Side chains at the interface of a minibinder and a cyanobacterial helix-turn-helix protein

A methionine, long, flexible and nonpolar, stood in the middle of the binding site. It belonged to the target, an HTH cro/C1-type domain-containing protein from Cyanobacteriota. All structures and binding outcomes here came from a computer model, and none was measured.

Target sequence: MDLEARKKLVEVVKMARGSMSQRGFGKLLGVSATAVQLWEKGDSIPDTENLANIAAKAGYTMEELLHYIGVKPMSQSTDVNQMVKQIKSMPLNEVAIVGRAAMERLAAAAEASVDKAKAS

Starting binder: DKKLAELKEGLYLLKLQLEQQKKRKKATLELMRAVYELFAPRLGGRDRREFKKLYKRKTKRVRKKFKEVLALTREEIREQKRRIREQEERIRRS

This is the structural model for those sequences.
């Protein structure tokens, strides 16, 4: 992970912690205060589970966090242009199923992330 | 002053969070509209009516959720600004 990405991750970790102490945030995540301190200094990188929890607390999905810090482009499977190409060739009997699923997935992802950001 | 600097960093991070929340709201609603506009013309009868109901219901709920979290973040920003003003006054009086 390059320096710029690490700096952005530090910002998100601090945002997720908010007004909590490092000890309190560590207790919330099931890690030591030292682990939180090392993350915020940029000296270590949270594992996948901790990244997911940090992202949710800061108001990101995992995909959005990875995009923000420059590690992963925004998901290509949710690229509207790519979706348009796929839908135009889709059999009509499948269009209703896929359309409802897409709408529900978009709404659910947004609601879940907002709900997790409000929880504490 | 170390405490004042920490409070100002906190304000910066809250403002960043607010901007991220606004961008995410806009992006979500734009994607939902794009999905609606792509699929709805290809649906007929009951499927189109049910899809329109779903779209209206889900966008209303998403807007409500973002309205709530934005209000909370704005309140946190106001409180952080108050804490900064109090710390600045404390320094001036010392």
């Amino acid at each position: 992970m390059d320096l710029e990405a690490r700096k952005k991750l530090v910002e998100v970790v601090k945002m997720a912690r908010g007004s909590m102490s490092q000890r309190g945030f560590g207790k919330l995540l099931g890690v030591s205060a030292t682990a939180v301190q090392l993350w915020e200094k940029g000296d270590s990188i949270p594992d996948t589970e901790n990244l997911a929890n940090i992202a949710a607390k800061a108001g990101y999905t995992m995909e959005e966090l990875l995009h923000y810090i420059g590690v992963k482009p925004m998901s290509q499977s949710t690229d509207v242009n790519q979706m348009v190409k796929q839908i135009k060739s889709m059999p009509l009997n499948e269009v209703a199923i896929v359309g409802r699923a897409a709408m529900e997935r978009l709404a659910a992802a947004a609601e879940a992330s907002v709900d997790k950001a409000k929880a504490s | 002053d170390k405490k004042l600097a920490e409070l100002k960093e906190g304000l910066y991070l809250l403002k960043l969070q607010l901007e991220q929340q606004k961008k995410r709201k806009k992006a979500t609603l734009e994607l939902m509209r794009a999905v609606y506009e792509l699929f709805a013309p290809r649906l007929g009868g009951r499927d189109r009516r049910e899809f329109k109901k779903l779209y209206k219901r889900k966008t209303k709920r998403v807007r409500k959720k973002f309205k709530e979290v934005l209000a909370l973040t704005r309140e946190e920003i106001r409180e952080q600004k108050r804490r900064i003003r109090e710390q600045e006054e404390r320094i001036r009086r010392s």

The 94-residue binder had two helices joined by a loop, and both helices touched that methionine, target Met103. The first also reached target Met15 and Tyr60, while the second ran toward target Lys118. Every change was made in the binder, and each mutant was built on and compared with the incumbent, the best design so far.

Changing leucine 16 to alanine and glutamine 20 to arginine left predicted binding about the same. On the first helix, the short Ala16 lost contact with target Met15, while Arg20 stayed against target Tyr60 and added a hydrogen bond to the backbone of Ala58. Loss and gain may have cancelled, and the start remained the incumbent.

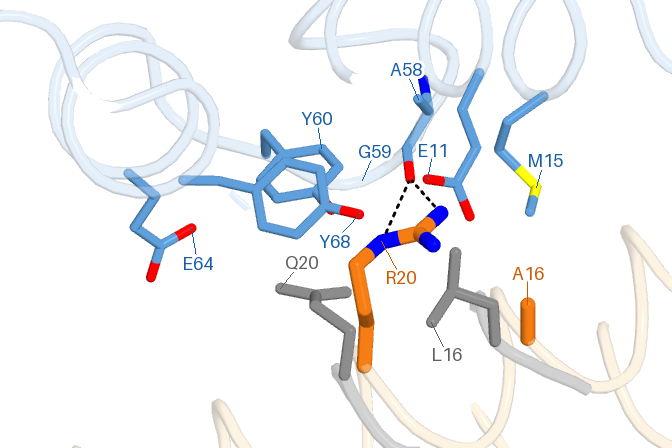
Leucine 16 to alanine and glutamine 20 to arginine, with old side chains gray, new ones orange, and target residues, including Met15 and Tyr60, blue. In every panel, a dashed line is a polar contact in that particular model; the text follows the consensus of the predictions, so the two can differ.

A mutant combining glutamine 17 to leucine, glutamine 20 to serine and phenylalanine 39 to leucine had weaker predicted binding. The glutamines had touched target Met15 and Tyr60, and Phe39, late in the first helix, had covered target Ile87, Val95, Val98 and Gly99. The mutant could not be placed reliably on the target, and no single change could be blamed.

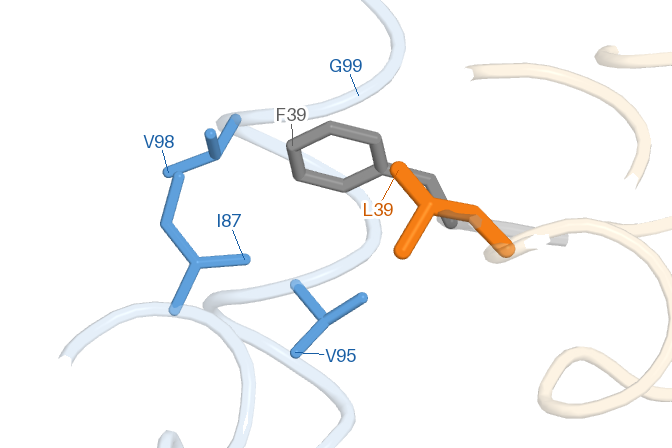
Phenylalanine 39 to leucine, by target Ile87, Val95 and Gly99.

Leucine 54 to glutamate weakened predicted binding. From the second helix, Leu54 had rested on target Arg100, Met103 and Glu104. The new arrangement was uncertain, but a carboxylate probably made a poor neighbor for a methionine and another glutamate.

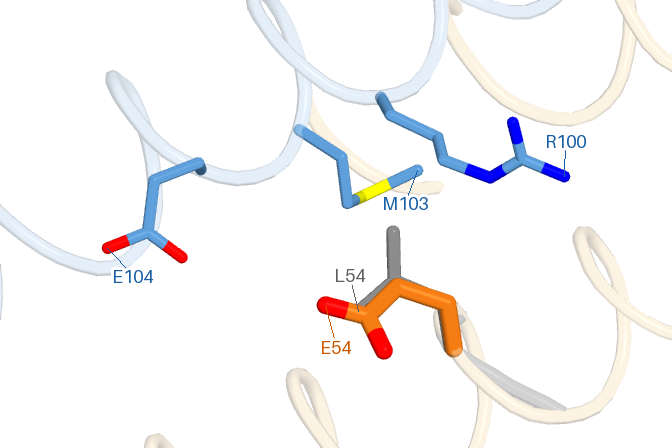
Leucine 54 to glutamate, by target Arg100, Met103 and Glu104.

With glutamine 17 to arginine, glutamine 20 to methionine and lysine 81 to glutamate, predicted binding held steady. Arg17 added a hydrogen bond to the backbone of target Met15, Met20 preserved the contact with target Tyr60, and position 81 had no lasting contact in either form. The changes were not kept.

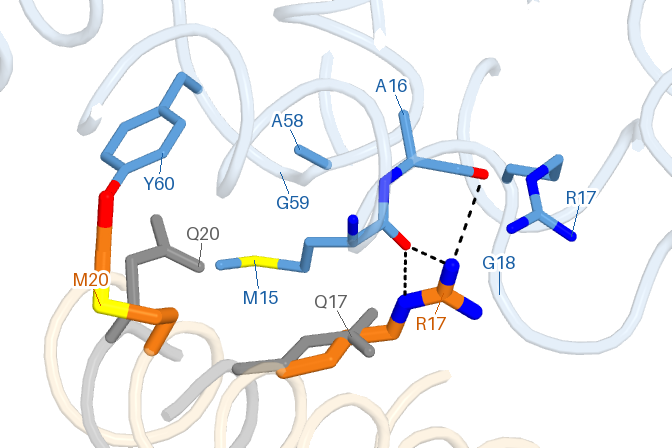
Glutamine 17 to arginine and glutamine 20 to methionine, near target Met15 and Tyr60.

Leucine 54 to lysine gave weaker predicted binding and no dependable model of the complex. Since both charges had fared poorly here, the likely cost was losing a nonpolar side chain against target Met103 and the hydrocarbon stems of Arg100 and Glu104.

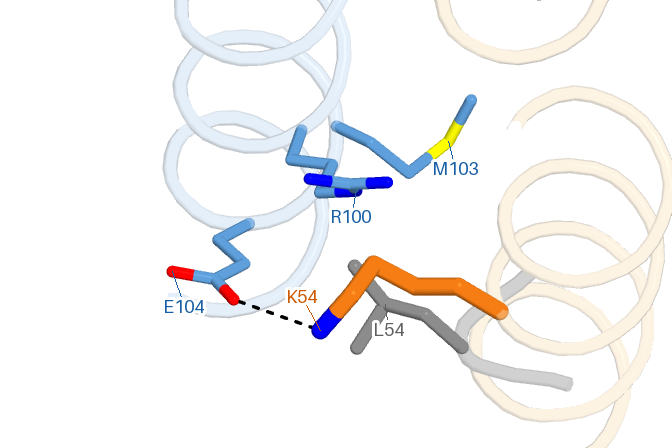
Leucine 54 to lysine, by target Arg100, Met103 and Glu104.

After the change of phenylalanine 51 to glutamate, predicted binding was weaker. This second-helix ring had lain over target Gly99, Arg100 and Met103. Glycine leaves room for a broad ring to approach a helix, and a small charged group presumably filled that space badly, though the mutant's contacts were unresolved.

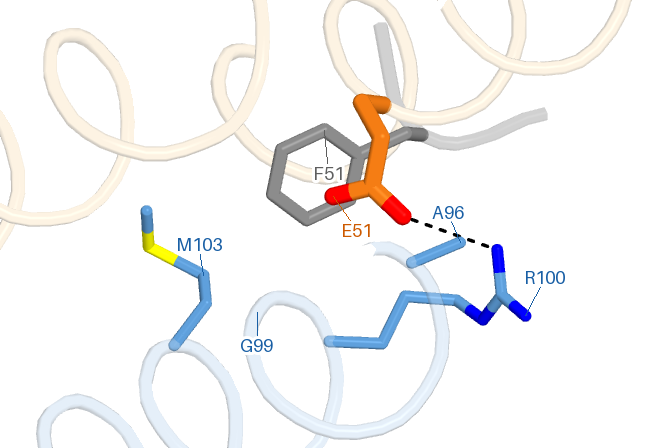
Phenylalanine 51 to glutamate, by target Gly99, Arg100 and Met103.

Pairing leucine 38 to valine with phenylalanine 39 to tyrosine made predicted binding weaker. The original pair had covered a nonpolar patch that included target Val84, Ile87 and Val95. Either valine's shorter reach or tyrosine's hydroxyl could have been responsible, and no trustworthy structure emerged to help decide.

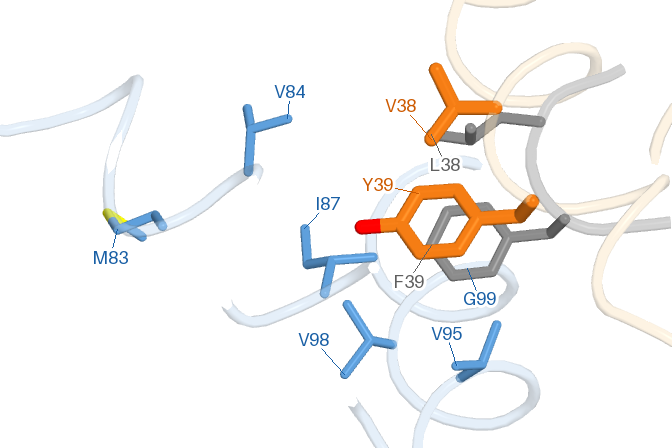
Leucine 38 to valine and phenylalanine 39 to tyrosine, near target Val84, Ile87 and Val95.

Lysine 58 to leucine with glutamate 68 to tyrosine made little difference to predicted binding. On the second helix, Leu58 extended the contact with target Ala107 to Met103 and Glu104, but binder Tyr68 gave up the salt bridge to target Lys118. Added packing may have offset the lost charge pair, and the incumbent stayed.

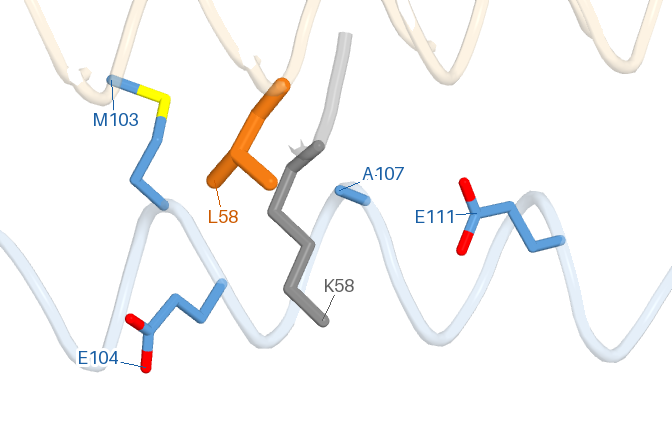
Lysine 58 to leucine, by target Met103, Glu104 and Ala107.

The valine 62 to lysine mutant was predicted to bind more weakly. Val62 had sat against target Ala107, where close helix packing probably left little room for a long, charged side chain. Where the lysine would lie remained unclear.

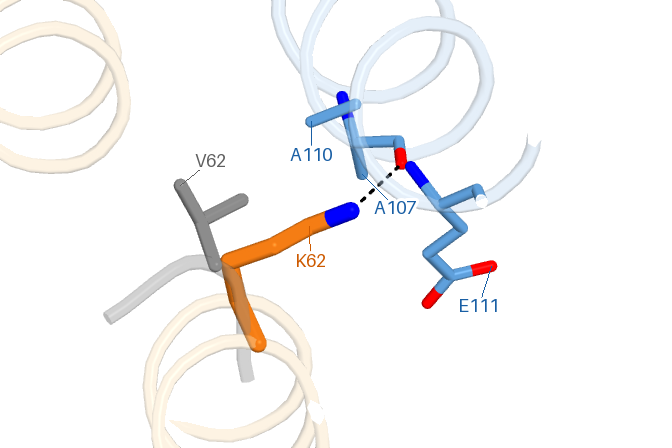
Valine 62 to lysine, by target Ala107, Ala110 and Glu111.

Changing arginine 24 to lysine and arginine 61 to leucine left predicted binding essentially unaltered. Lys24 kept the salt bridge to target Glu64 but lost hydrogen bonds to Gly59 and Ser113. Leu61 still touched target Glu111, without the former salt bridge. Those lost bonds thus seemed dispensable, though neither change was retained.

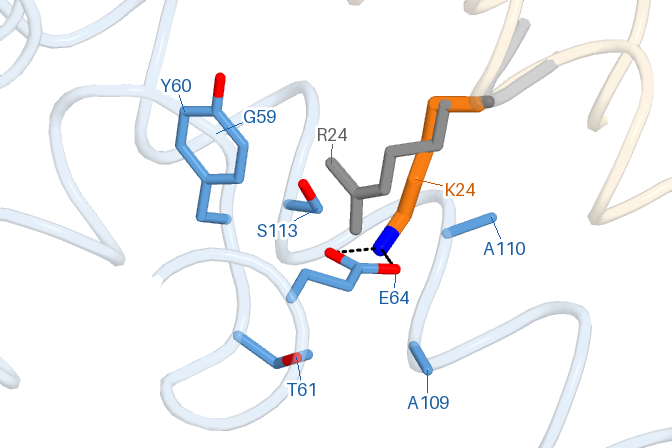
Arginine 24 to lysine, by target Gly59, Glu64 and Ser113.

Leucine 13 to tyrosine made predicted binding stronger, and this mutant became the incumbent. Leu13 had touched target Glu11 and Lys14, whereas the ring lay against Lys14 and Met15, plausibly offering their long side chains a broader surface. Other first-helix contacts shifted too. Binder Leu14 reached target Gly18 and Ser19, Gln17 bonded to the backbone of target Met15, and Arg24 lost its salt bridge.

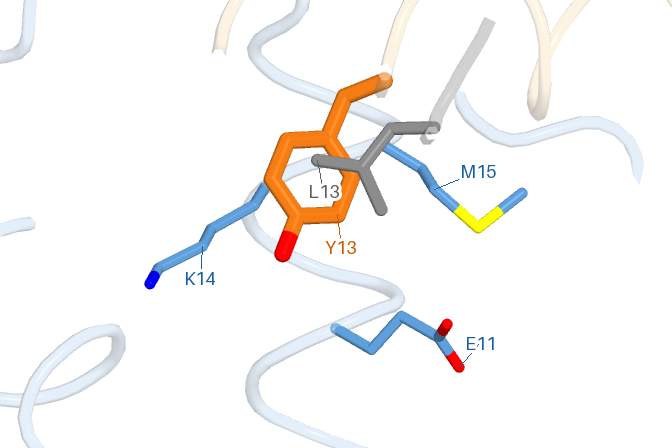
Leucine 13 to tyrosine, by target Glu11, Lys14 and Met15.

Valine 69 to leucine had no clear effect on predicted binding and was set aside. The longer side chain added target Ala117 to its contacts with Val114 and Lys118, while elsewhere binder Thr28 and Arg42 parted from target Ala110 and Lys88.

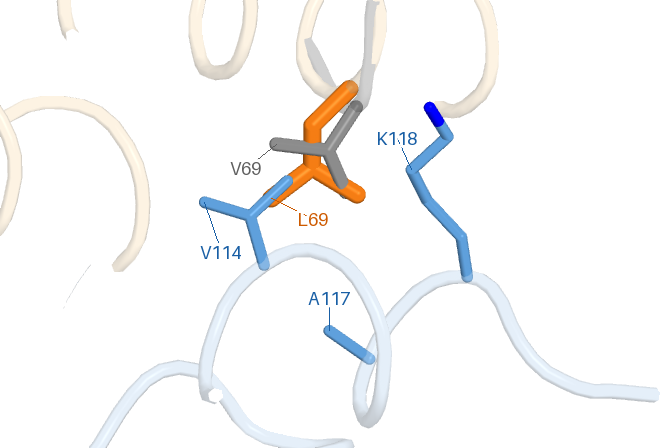
Valine 69 to leucine, by target Val114, Ala117 and Lys118.

With glutamine 17 to glutamate, glutamine 20 to lysine and arginine 24 to asparagine, predicted binding was far weaker. Gln17 had bonded to the target backbone at Met15 and Lys57, and the other two had lain along the target's Gly59 and Tyr60 loop. No reliable complex was obtained. Glutamate cannot normally donate hydrogen bonds and asparagine lacks arginine's reach, so lost backbone bonds were one possible cause.

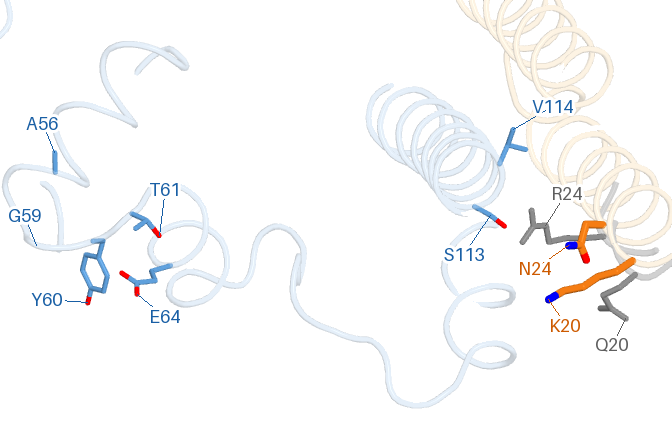
Glutamine 20 to lysine and arginine 24 to asparagine, near target Gly59, Tyr60 and Ser113.

Leucine 16 to asparagine, methionine 32 to isoleucine and arginine 61 to asparagine together weakened predicted binding. Asn16 still met target Met15, but Ile32 lost target Leu106 while keeping Met103 and Ala107, and Asn61 only grazed target Glu111. Thinner packing at either place may have contributed.

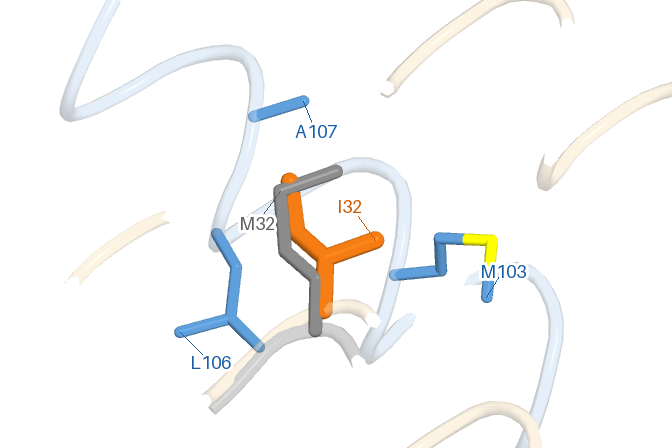
Methionine 32 to isoleucine, by target Met103, Leu106 and Ala107.

A mutant combining glutamine 17 to arginine, leucine 43 to methionine and valine 69 to leucine had far stronger predicted binding, and all three changes were carried forward. Arg17 bonded to the target backbone at Met15 and Ala16, in place of Met15 and Lys57, despite that lysine's nearby positive charge. In the loop, Met43 kept leucine's contacts with target Val95 and Ala96, while Leu69 lay on target Val114 and Ala117. Binder Gln20 also gained a backbone bond to target Gly59. Arginine suits exposed carbonyls, but Arg17 and Leu69 had each appeared in neutral mutants, so the credit belonged to the combination.

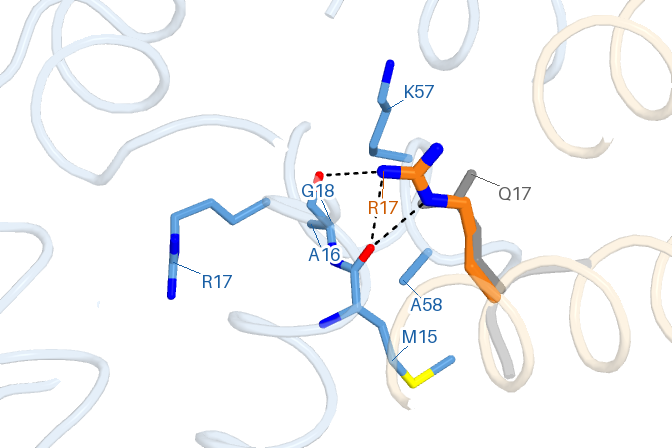
Glutamine 17 to arginine, by target Met15, Ala16 and Lys57.

Glutamine 20 to arginine with phenylalanine 39 to valine strengthened predicted binding, producing a new incumbent. Arg20 retained glutamine's contacts and added a salt bridge to target Glu64. Val39 touched only target Gly99, giving up Ile87 and Val98, while binder Leu38 gained target Val84 and Lys88. The ring was evidently not essential in this setting, although the two effects could not be separated.

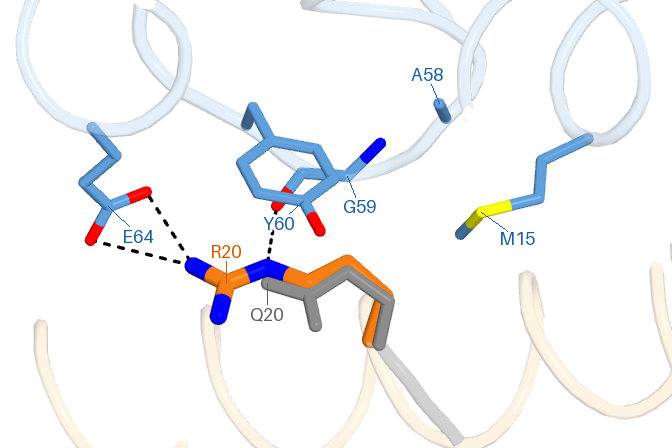
Glutamine 20 to arginine, by target Gly59, Tyr60 and Glu64.

Tyrosine 13 to asparagine led to weaker predicted binding. The ring had by then spanned target Glu11, Lys14 and Met15, and asparagine reached only Lys14. This single change supported the inference that the position benefited from a large packing surface.

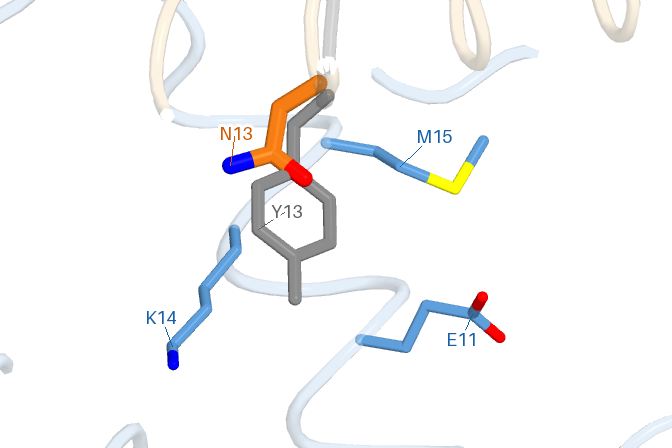
Tyrosine 13 to asparagine, by target Glu11, Lys14 and Met15.

For tyrosine 13 to glutamate, leucine 16 to lysine and leucine 38 to lysine, the prediction was weaker binding. Glu13 gained a backbone bond to target Met15, but both it and Lys16 lost target Glu11. Lys38 kept target Val84 and traded Ile87 and Lys88 for Val80. Putting charges in these packing positions probably cost more than the new bond returned.

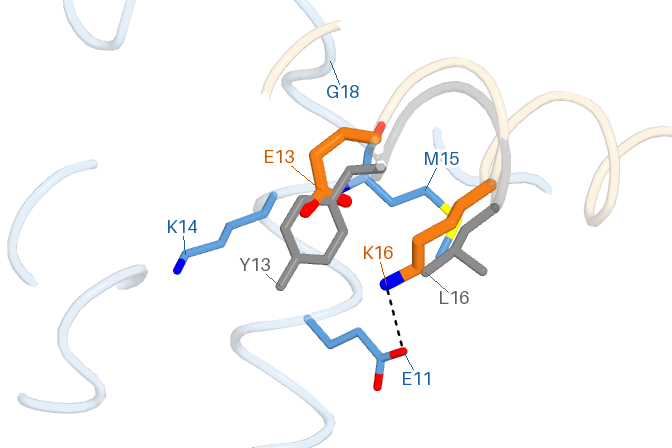
Tyrosine 13 to glutamate and leucine 16 to lysine, near target Glu11, Lys14 and Met15.

Changing arginine 17 to phenylalanine, arginine 61 to asparagine and glutamate 76 to asparagine made predicted binding far weaker. Phe17 touched target Met15, Ala58 and Ala117 but could not replace arginine's backbone bonds. Asn61 scarcely reached target Glu111, and Asn76 lost the hydrogen bonds to target Ser19. Any of these losses may have mattered.

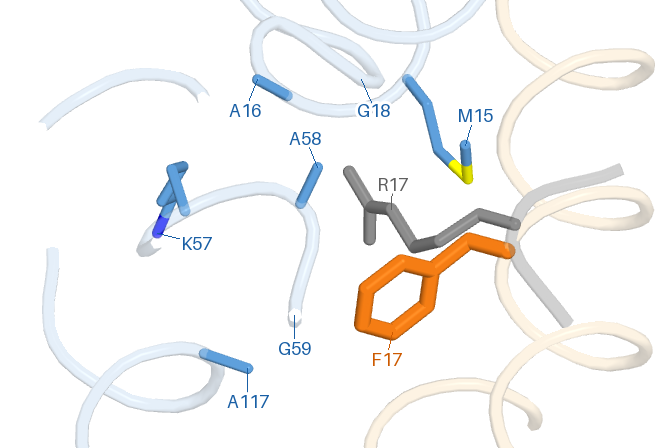
Arginine 17 to phenylalanine, by target Met15, Ala58 and Ala117.

The best design overall carried Tyr13, Arg17, Arg20, Val39, Met43 and Leu69. Its interface was modelled with confidence, and its predicted binding was far stronger than that of the start.

Final binder: DKKLAELKEGLYYLKLRLERQKKRKKATLELMRAVYELVAPRMGGRDRREFKKLYKRKTKRVRKKFKELLALTREEIREQKRRIREQEERIRRS

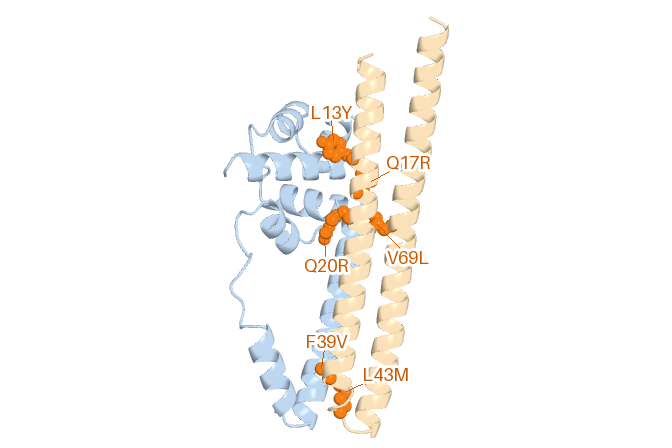
The final complex, with the target pale blue, the binder pale orange and side chains that differ from the start as orange spheres.

Against this target, the predictions favored a nonpolar core along the helix bearing Met103. Binder Phe51, Leu54 and Val62 had the clearest support from single changes, with Met32 and Val35 packing beside them. Leu38, Met43 and Leu69 extended the nonpolar surface, and position 39 could be as small as valine, at least alongside Arg20.

Around target Met15 and the Gly59 loop, the predictions favored a broad aromatic side chain at binder position 13 and long hydrogen bond donors at 17 and 20, able to reach the target backbone and Glu64, although those arginines were tested only alongside other changes. They disfavored a small polar residue at 13, combinations that removed the donor at 17, and the charged side chains tried at core positions 51, 54 and 62.